# Substitutions in an antibody Fv directed at single-stranded DNA-binding protein

The starting design is an antibody Fv that lies mainly across the β-strands of its target, single-stranded DNA-binding protein from Pseudomonadota. All structures and changes in binding described here are predictions, not measurements.

Target sequence: MGLNKFLFTGNLTRDAEIASTTGDRARALIRLAVNDVWTDEQGQRHERANFFNITVWGSDAENAAKYLGKGSLIFVEGRLASTEWEKDGEKRYGTDLVATQIQYVDTKKPGSDNA

Starting design: VH: QVQLQQSDAELVKPGASVKISCKASGYPFTGFQMHWAKQKPEQGLEWIGYIDPKDGNTKYNEKFKGKATLTADKSSSTAYMQLNSLTSEDSAVYFCKRGILIHWGQGTTLTVSS VL: DIQMTQSPASLSVSVGETVTITCRASENIYGLLAWYQQKQGKSPQLLVYAASNLYDGVPSRFSGSGSGTQYSLKINSLQSEDFGSYYCQHYSFSSLTFGGGTRLEIK

In silico complex, binder last:
Amino acid sequence: MGLNKFLFTGNLTRDAEIASTTGDRARALIRLAVNDVWTDEQGQRHERANFFNITVWGSDAENAAKYLGKGSLIFVEGRLASTEWEKDGEKRYGTDLVATQIQYVDTKKPGSDNA
Amino acid sequence: QVQLQQSDAELVKPGASVKISCKASGYPFTGFQMHWAKQKPEQGLEWIGYIDPKDGNTKYNEKFKGKATLTADKSSSTAYMQLNSLTSEDSAVYFCKRGILIHWGQGTTLTVSS
Amino acid sequence: DIQMTQSPASLSVSVGETVTITCRASENIYGLLAWYQQKQGKSPQLLVYAASNLYDGVPSRFSGSGSGTQYSLKINSLQSEDFGSYYCQHYSFSSLTFGGGTRLEIK
């Protein structure tokens, strides 16, 4: 069987939010900043932020929306899922990042930007 | 603010048992695992294990299986570590720690002396 | 089981010097490594997480680097408040593992 896993440690760039899904279970979106840091051959440090949209399902989604505001630090494991849809008669392809485990490392209350 | 308040220092005899408490406040107690670590004088830190207060699930460092028992009481937001069959090798400072990073209790000194 | 080997065990240095502390993991830990500072009689304080990310409020003279099995904490231009003990910590969803520590003393 193939290996399909991502591991991120990073900060939410906005409050976690319940997606407007009409399905049978809760879905939340987490927008996570994950920093790459490396040193070049001359010893100079470089830094680049990567931004990812992570989908969370079920009770984890409800908890995320309740507890994870902008700036919250989390450790997340998940899987990549390929997606396909149609627009104007043409197939479109994408990739969803789906959380399978989340540990809250440090939380900031949603809706409290004055923190 | 997150606070982890541990019980007072203990002086006990070899062969006894002790139960160290860690009272949590300032955050949702069941939302984080509670970890425990041992620090002997002049030595480093050793991870003992964790308890997940949500469901009571535990995991132990193999070295501490049979030595340590972790429990949690949701109603009082308190985690406990019991140490059994104490020897002088168990003399150390013990810390509770919320989750994988950042927050630590103040430490509890255990002295096992005859 | 993952084992963390931290070196050196101690250093005696002067204010203004640059220090590097290293941790070697027994297997690839994918950057899941933190660094802590511990003052005598106090609890450890987080400096770095995920190998290279500086925790909020930590001075920029601290930096972490590394990948695979080799990781380092660098302290540029030491200040008097930087003396104390330093620990690396591997973290995962199932366990934590600490390095043996480094005592940083004023010369």

Numbering is sequential along each chain and follows no antibody scheme. Heavy-chain CDR-H3 sits over target F75, V105 and D106, and CDR-H1 meets target Y67 and Y104. Light-chain residues cover the strands around target T9 and F75. Each step modifies the reference, the best design up to that point.

## Step 1: Heavy-chain I to K at position 100

Heavy-chain I100 in CDR-H3 rests against target F75 and V105. According to the prediction, replacing it with K makes the binder far worse at holding the target. The variant cannot be placed reliably, but a charge beside these hydrophobic residues may be costly in this setting. The starting design remains the reference.

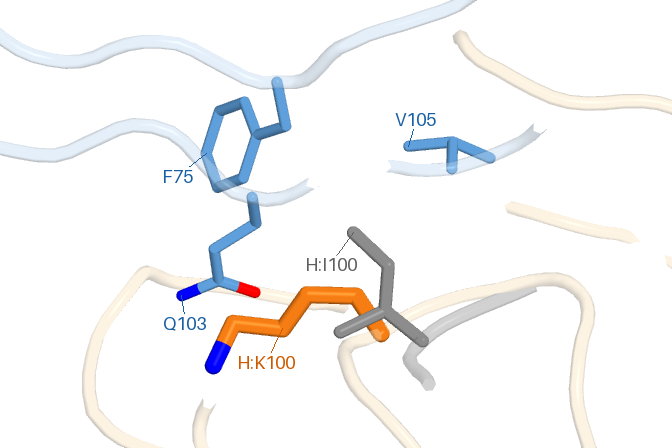
Heavy-chain I (gray) to K (orange) at position 100, with target F75, Q103 and V105 (blue). Dashes in these pictures mark polar contacts in a single prediction; the description keeps to bonds found in a majority of the models.

## Step 2: Light-chain S to H at position 52 and Y to V at position 91

Light-chain S52 touches target V37, while light-chain Y91 hydrogen-bonds to target T9 and lies against F75. The binder bearing both substitutions is predicted to underperform the reference and is set aside. Light-chain H52 keeps its contact and adds a backbone hydrogen bond with target R45, and heavy-chain I100 gains contact with target Q103. Light-chain V91 still meets target F75 but loses the bond to T9, which may outweigh these gains.

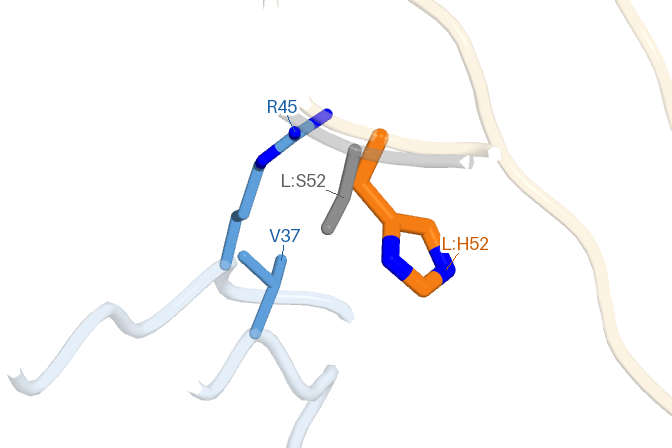
Light-chain S to H at position 52, with target V37 and R45.

## Step 3: Light-chain Y to H at position 49 and F to V at position 93

Here two aromatic positions are examined. Light-chain Y49, a framework residue, contacts target T9 and L73 and hydrogen-bonds to N11. Light-chain F93 in CDR-L3 nestles among target L7, F75, V76, E77, Q101 and Q103. Predicted binding is greatly diminished by the pair, which is dropped. No dependable structure emerges, though the smaller side chains probably cover the strands less well.

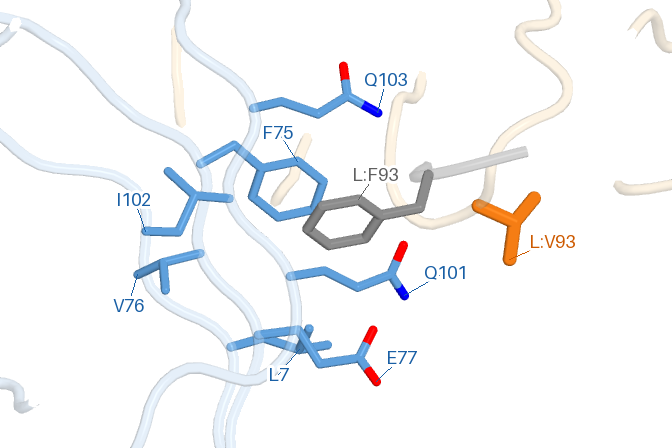
Light-chain F to V at position 93, overlaid on the reference pose, with target L7, F75, V76, E77 and Q101–Q103.

## Step 4: Heavy-chain G to S at position 99 and light-chain G to S at position 31

Neither glycine, in CDR-H3 and CDR-L1 respectively, touches the target consistently. When both become serine, modelled binding strengthens, and the variant becomes the reference. Heavy-chain S99 hydrogen-bonds to the backbone of target Y104, and light-chain S52 gains a backbone hydrogen bond with target R45. Light-chain S31 makes no lasting contact, so the heavy-chain serine seems the likelier contributor, although neither is tested alone.

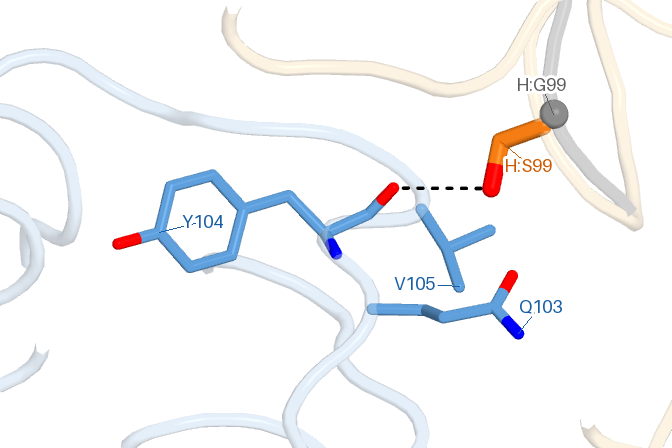
Heavy-chain G to S at position 99, with target Q103, Y104 and V105.

## Step 5: Heavy-chain I to Y at position 100 and light-chain Y to G at position 49

Heavy-chain I100 covers target F75 and V105, and light-chain Y49 engages target T9, N11 and L73. Predicted affinity for the variant falls sharply, and the reference stands. Its binding mode is uncertain. Tyrosine may crowd CDR-H3, while glycine removes both a packing surface and a hydrogen-bonding group.

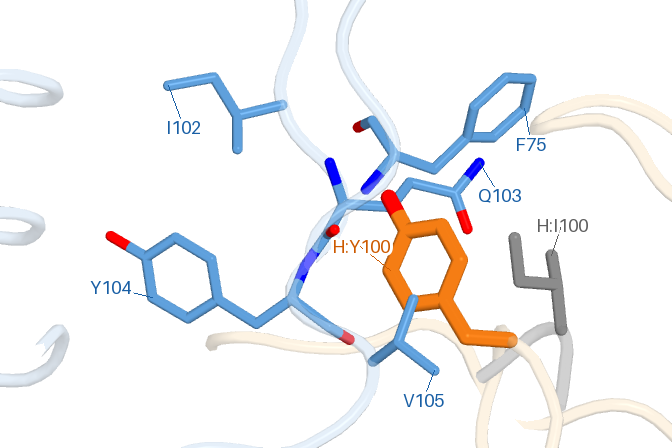
Heavy-chain I to Y at position 100, overlaid on the reference pose, with target F75 and I102–V105.

## Step 6: Heavy-chain G to D at position 31 and light-chain Y to I at position 91

Heavy-chain G31 in CDR-H1 only grazes target Y104, and light-chain Y91 spans target T9 and F75. According to the prediction, these substitutions leave the binder much less able to hold the target, and neither is kept. No reliable complex is obtained. Isoleucine lacks the hydroxyl that could bond to target T9, and aspartate may be poorly suited to the aromatic surface of target Y104.

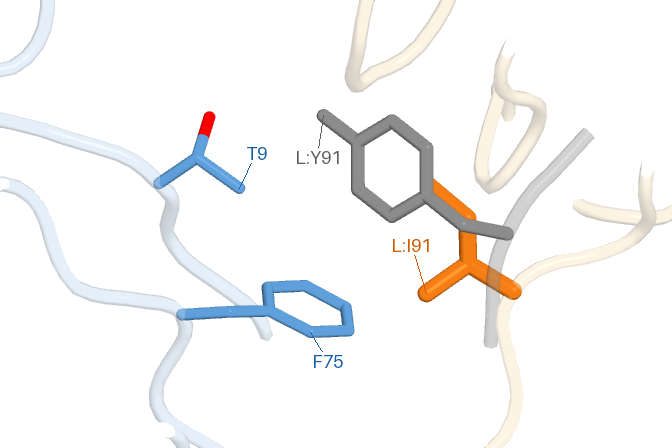
Light-chain Y to I at position 91, with target T9 and F75.

## Step 7: Heavy-chain L to F at position 101 and light-chain F to Y at position 93

Heavy-chain L101 leans on target V105, and light-chain F93 fills its strand site, which now includes target I102. The binder bearing both larger residues is predicted to fall far short of the reference and is discarded. Its placement is unresolved. The added hydroxyl may fit poorly in a snug site, or the new ring may disturb CDR-H3.

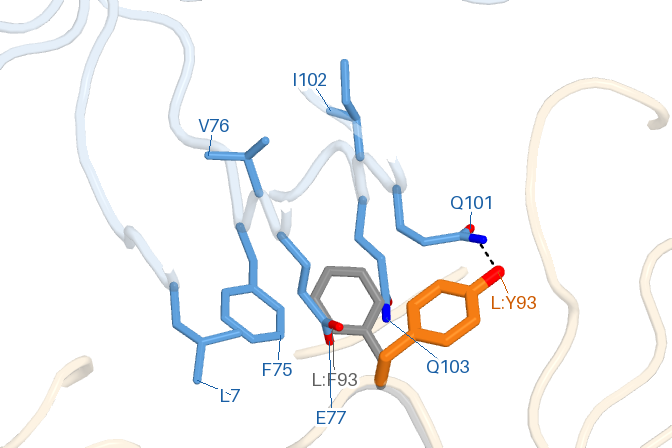
Light-chain F to Y at position 93, with target L7, F75, V76, E77 and Q101–Q103.

## Step 8: Heavy-chain I to N at position 100 and light-chain F to L at position 93

This step examines heavy-chain I100 and light-chain F93, which both press against target F75. Computed binding is strongly diminished, so the reference is unchanged. The variant has no trustworthy pose, but a short polar asparagine and a leucine in place of a ring plausibly leave target F75 less well covered.

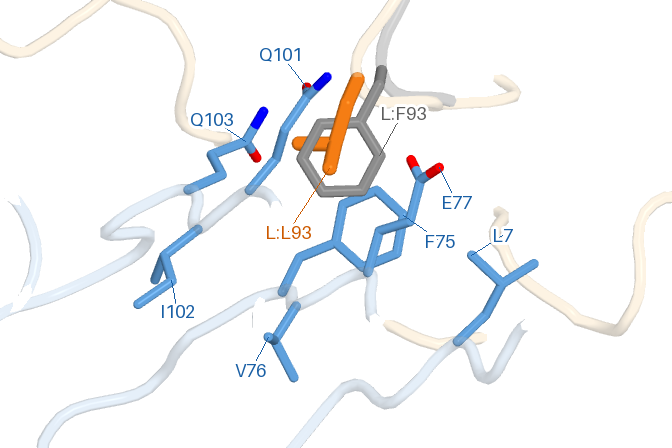
Light-chain F to L at position 93, with target L7, F75, V76, E77 and Q101–Q103.

## Step 9: Heavy-chain S to G at position 99 and L to F at position 101

Heavy-chain S99 bonds to the backbone of target Y104, and heavy-chain L101 contacts target V105. When both are replaced, binding is expected to weaken, and the variant is not retained. Glycine loses the hydrogen bond, while phenylalanine still reaches target V105. Also lost are a salt bridge from heavy-chain R98 to target D106 and the contacts of heavy-chain I100 with target V105 and light-chain A50 with target T9. This fits a useful role for the serine, although the ring could also shift the loop.

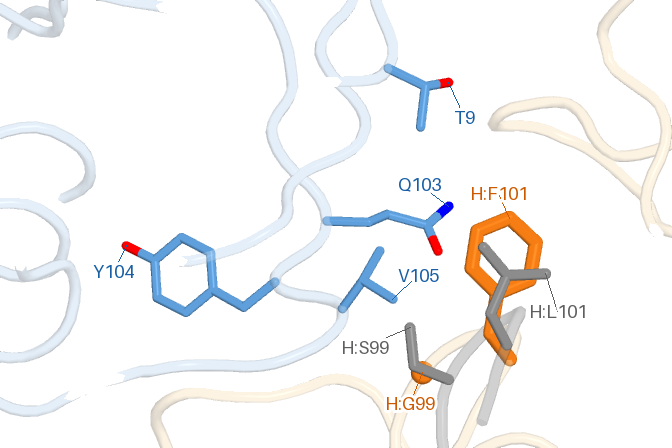
Heavy-chain S to G at position 99 and L to F at position 101, with target T9 and Q103–V105.

## Step 10: Light-chain S to Y at position 92 and F to K at position 93

Light-chain S92 brushes target F75 and Q103, beside the broad strand contact of light-chain F93. Predicted affinity for this variant drops steeply, and it is set aside. No convincing arrangement is found. Lysine probably replaces the flat, nonpolar ring poorly, and the neighboring tyrosine may add crowding.

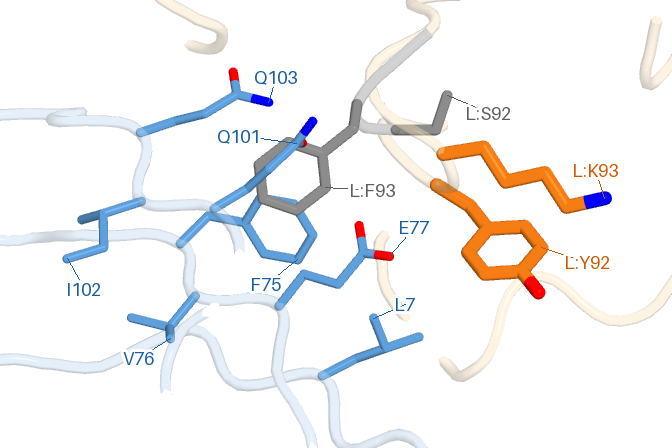
Light-chain S to Y at position 92 and F to K at position 93, with target L7, F75, V76, E77 and Q101–Q103.

## Step 11: Heavy-chain P to K at position 28 and light-chain Y to S at position 55

Heavy-chain P28 rests on Y67 in a target helix, while light-chain Y55 only skims target D106. According to the prediction, the pair makes the binder far worse at gripping the target, and the reference stays. There are no reliable contacts to explain this, though proline may help shape CDR-H1 against the helix.

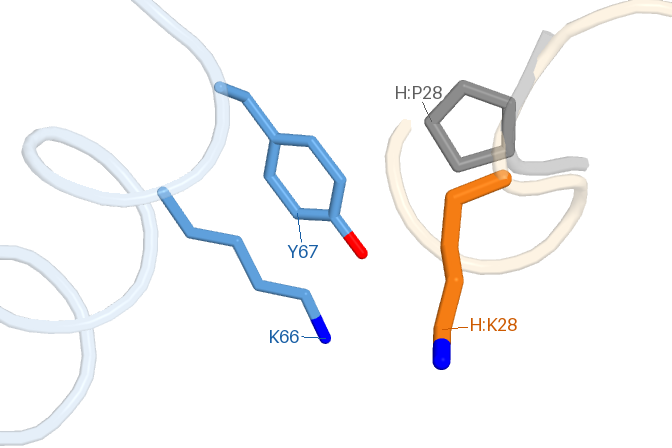
Heavy-chain P to K at position 28, overlaid on the reference pose, with target K66 and Y67.

## Step 12: Heavy-chain G to L at position 31

Heavy-chain G31 makes only marginal contact with target Y104. The binder bearing leucine here is predicted to outperform the reference and replaces it. Heavy-chain L31 settles against target N63, Y67 and Y104, and heavy-chain F32 gains contact with target V105. The gain belongs to this single substitution, probably because a nonpolar side chain fills space between helix and strand.

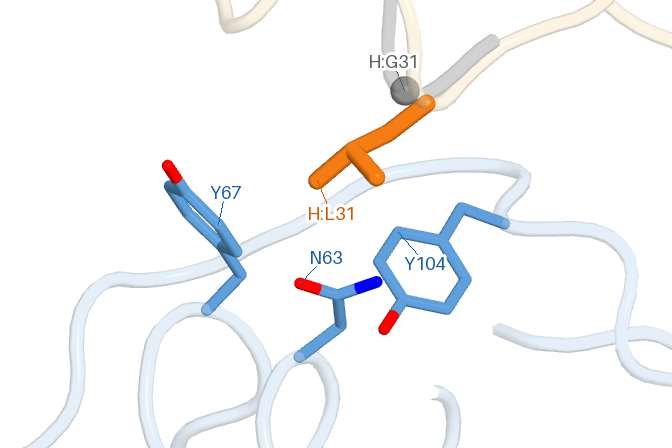
Heavy-chain G to L at position 31, with target N63, Y67 and Y104.

## Step 13: Heavy-chain I to K at position 100 and light-chain S to T at position 94

Here heavy-chain I100, lying on target F75 and V105, is changed together with light-chain S94, which has no regular target contact. Predicted binding is enhanced, and both substitutions enter the reference.

Heavy-chain K100 preserves the packing, presumably through its methylene groups, and hydrogen-bonds to target Q103. Light-chain T94 stays uninvolved. Heavy-chain K54 gains a salt bridge to target D60, light-chain L32 reaches target T9, and light-chain S52 gains a hydrogen bond to target R45. In exchange, heavy-chain R98 and I102 lose their contacts with target V105, and light-chain Y49 leaves target T9.

The same lysine fares far worse in step 1, so its effect appears to depend on the threonine, the substitutions retained since then, or both.

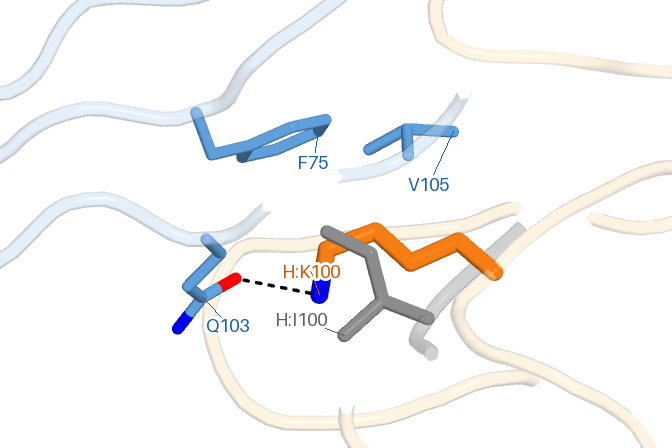
Heavy-chain I to K at position 100, with target F75, Q103 and V105.

## Step 14: Light-chain Y to R at position 55

Light-chain Y55 in CDR-L2 no longer touches the target consistently. When arginine is introduced, binding is expected to persist about unchanged, and the reference is kept. The arginine also makes no lasting contact, which probably explains the tolerance, although heavy-chain F32 loses touch with target V105.

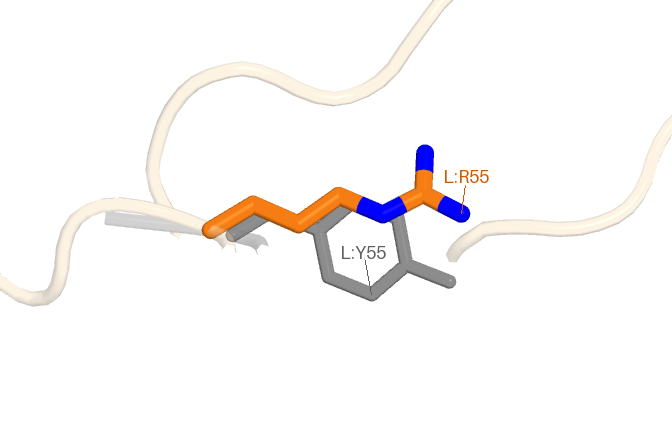
Light-chain Y to R at position 55, with no target residue near enough to draw.

## Step 15: Heavy-chain D to N at position 52 and light-chain Y to R at position 55

Heavy-chain D52 in CDR-H2 just reaches target Q101, and light-chain Y55 lacks a stable contact. Predicted affinity for the variant stays about the same, and neither substitution is adopted. Neither new residue engages the target, and heavy-chain F32 again loses target V105. Both positions appear peripheral in this design.

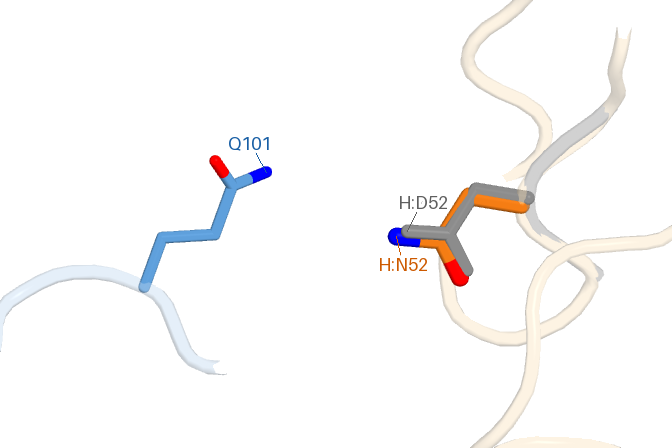
Heavy-chain D to N at position 52, with target Q101.

## The resulting design and what the predictions favor

The best design comes from step 13 and is predicted to bind far better than the start, with a confidently modelled interface. It carries heavy-chain L31, S99 and K100 and light-chain S31 and T94.

Final design: VH: QVQLQQSDAELVKPGASVKISCKASGYPFTLFQMHWAKQKPEQGLEWIGYIDPKDGNTKYNEKFKGKATLTADKSSSTAYMQLNSLTSEDSAVYFCKRSKLIHWGQGTTLTVSS VL: DIQMTQSPASLSVSVGETVTITCRASENIYSLLAWYQQKQGKSPQLLVYAASNLYDGVPSRFSGSGSGTQYSLKINSLQSEDFGSYYCQHYSFTSLTFGGGTRLEIK

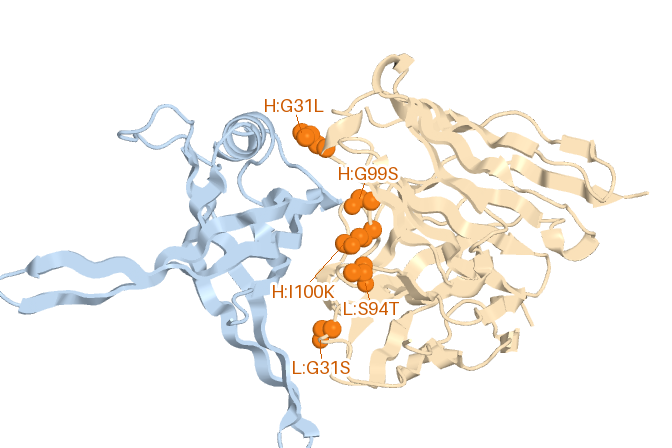
The final complex, with the target pale blue, the binder pale orange and side chains that differ from the start as orange spheres.

The predictions favor nonpolar cover over target Y67, F75, Y104 and V105, edged by polar contacts. The clearest preference is for a hydrophobic side chain, leucine, at heavy-chain position 31, alongside heavy-chain P28 and F32. Paired substitutions suggest a small hydrogen-bonding residue at heavy-chain position 99. Heavy-chain position 100 appears to need aliphatic bulk, with lysine favored only in the later sequence context, where it reaches target Q103.

The predictions also favor keeping the aromatic light-chain Y49, Y91 and F93. Every variant that replaces one does worse, although each carries a second substitution. The same caveat applies to avoiding aspartate at heavy-chain position 31, phenylalanine at heavy-chain position 101 and loss of heavy-chain P28. Once heavy-chain position 52 and light-chain position 55 lie at or beyond the edge of the interface, the substitutions tried there offer no predicted gain.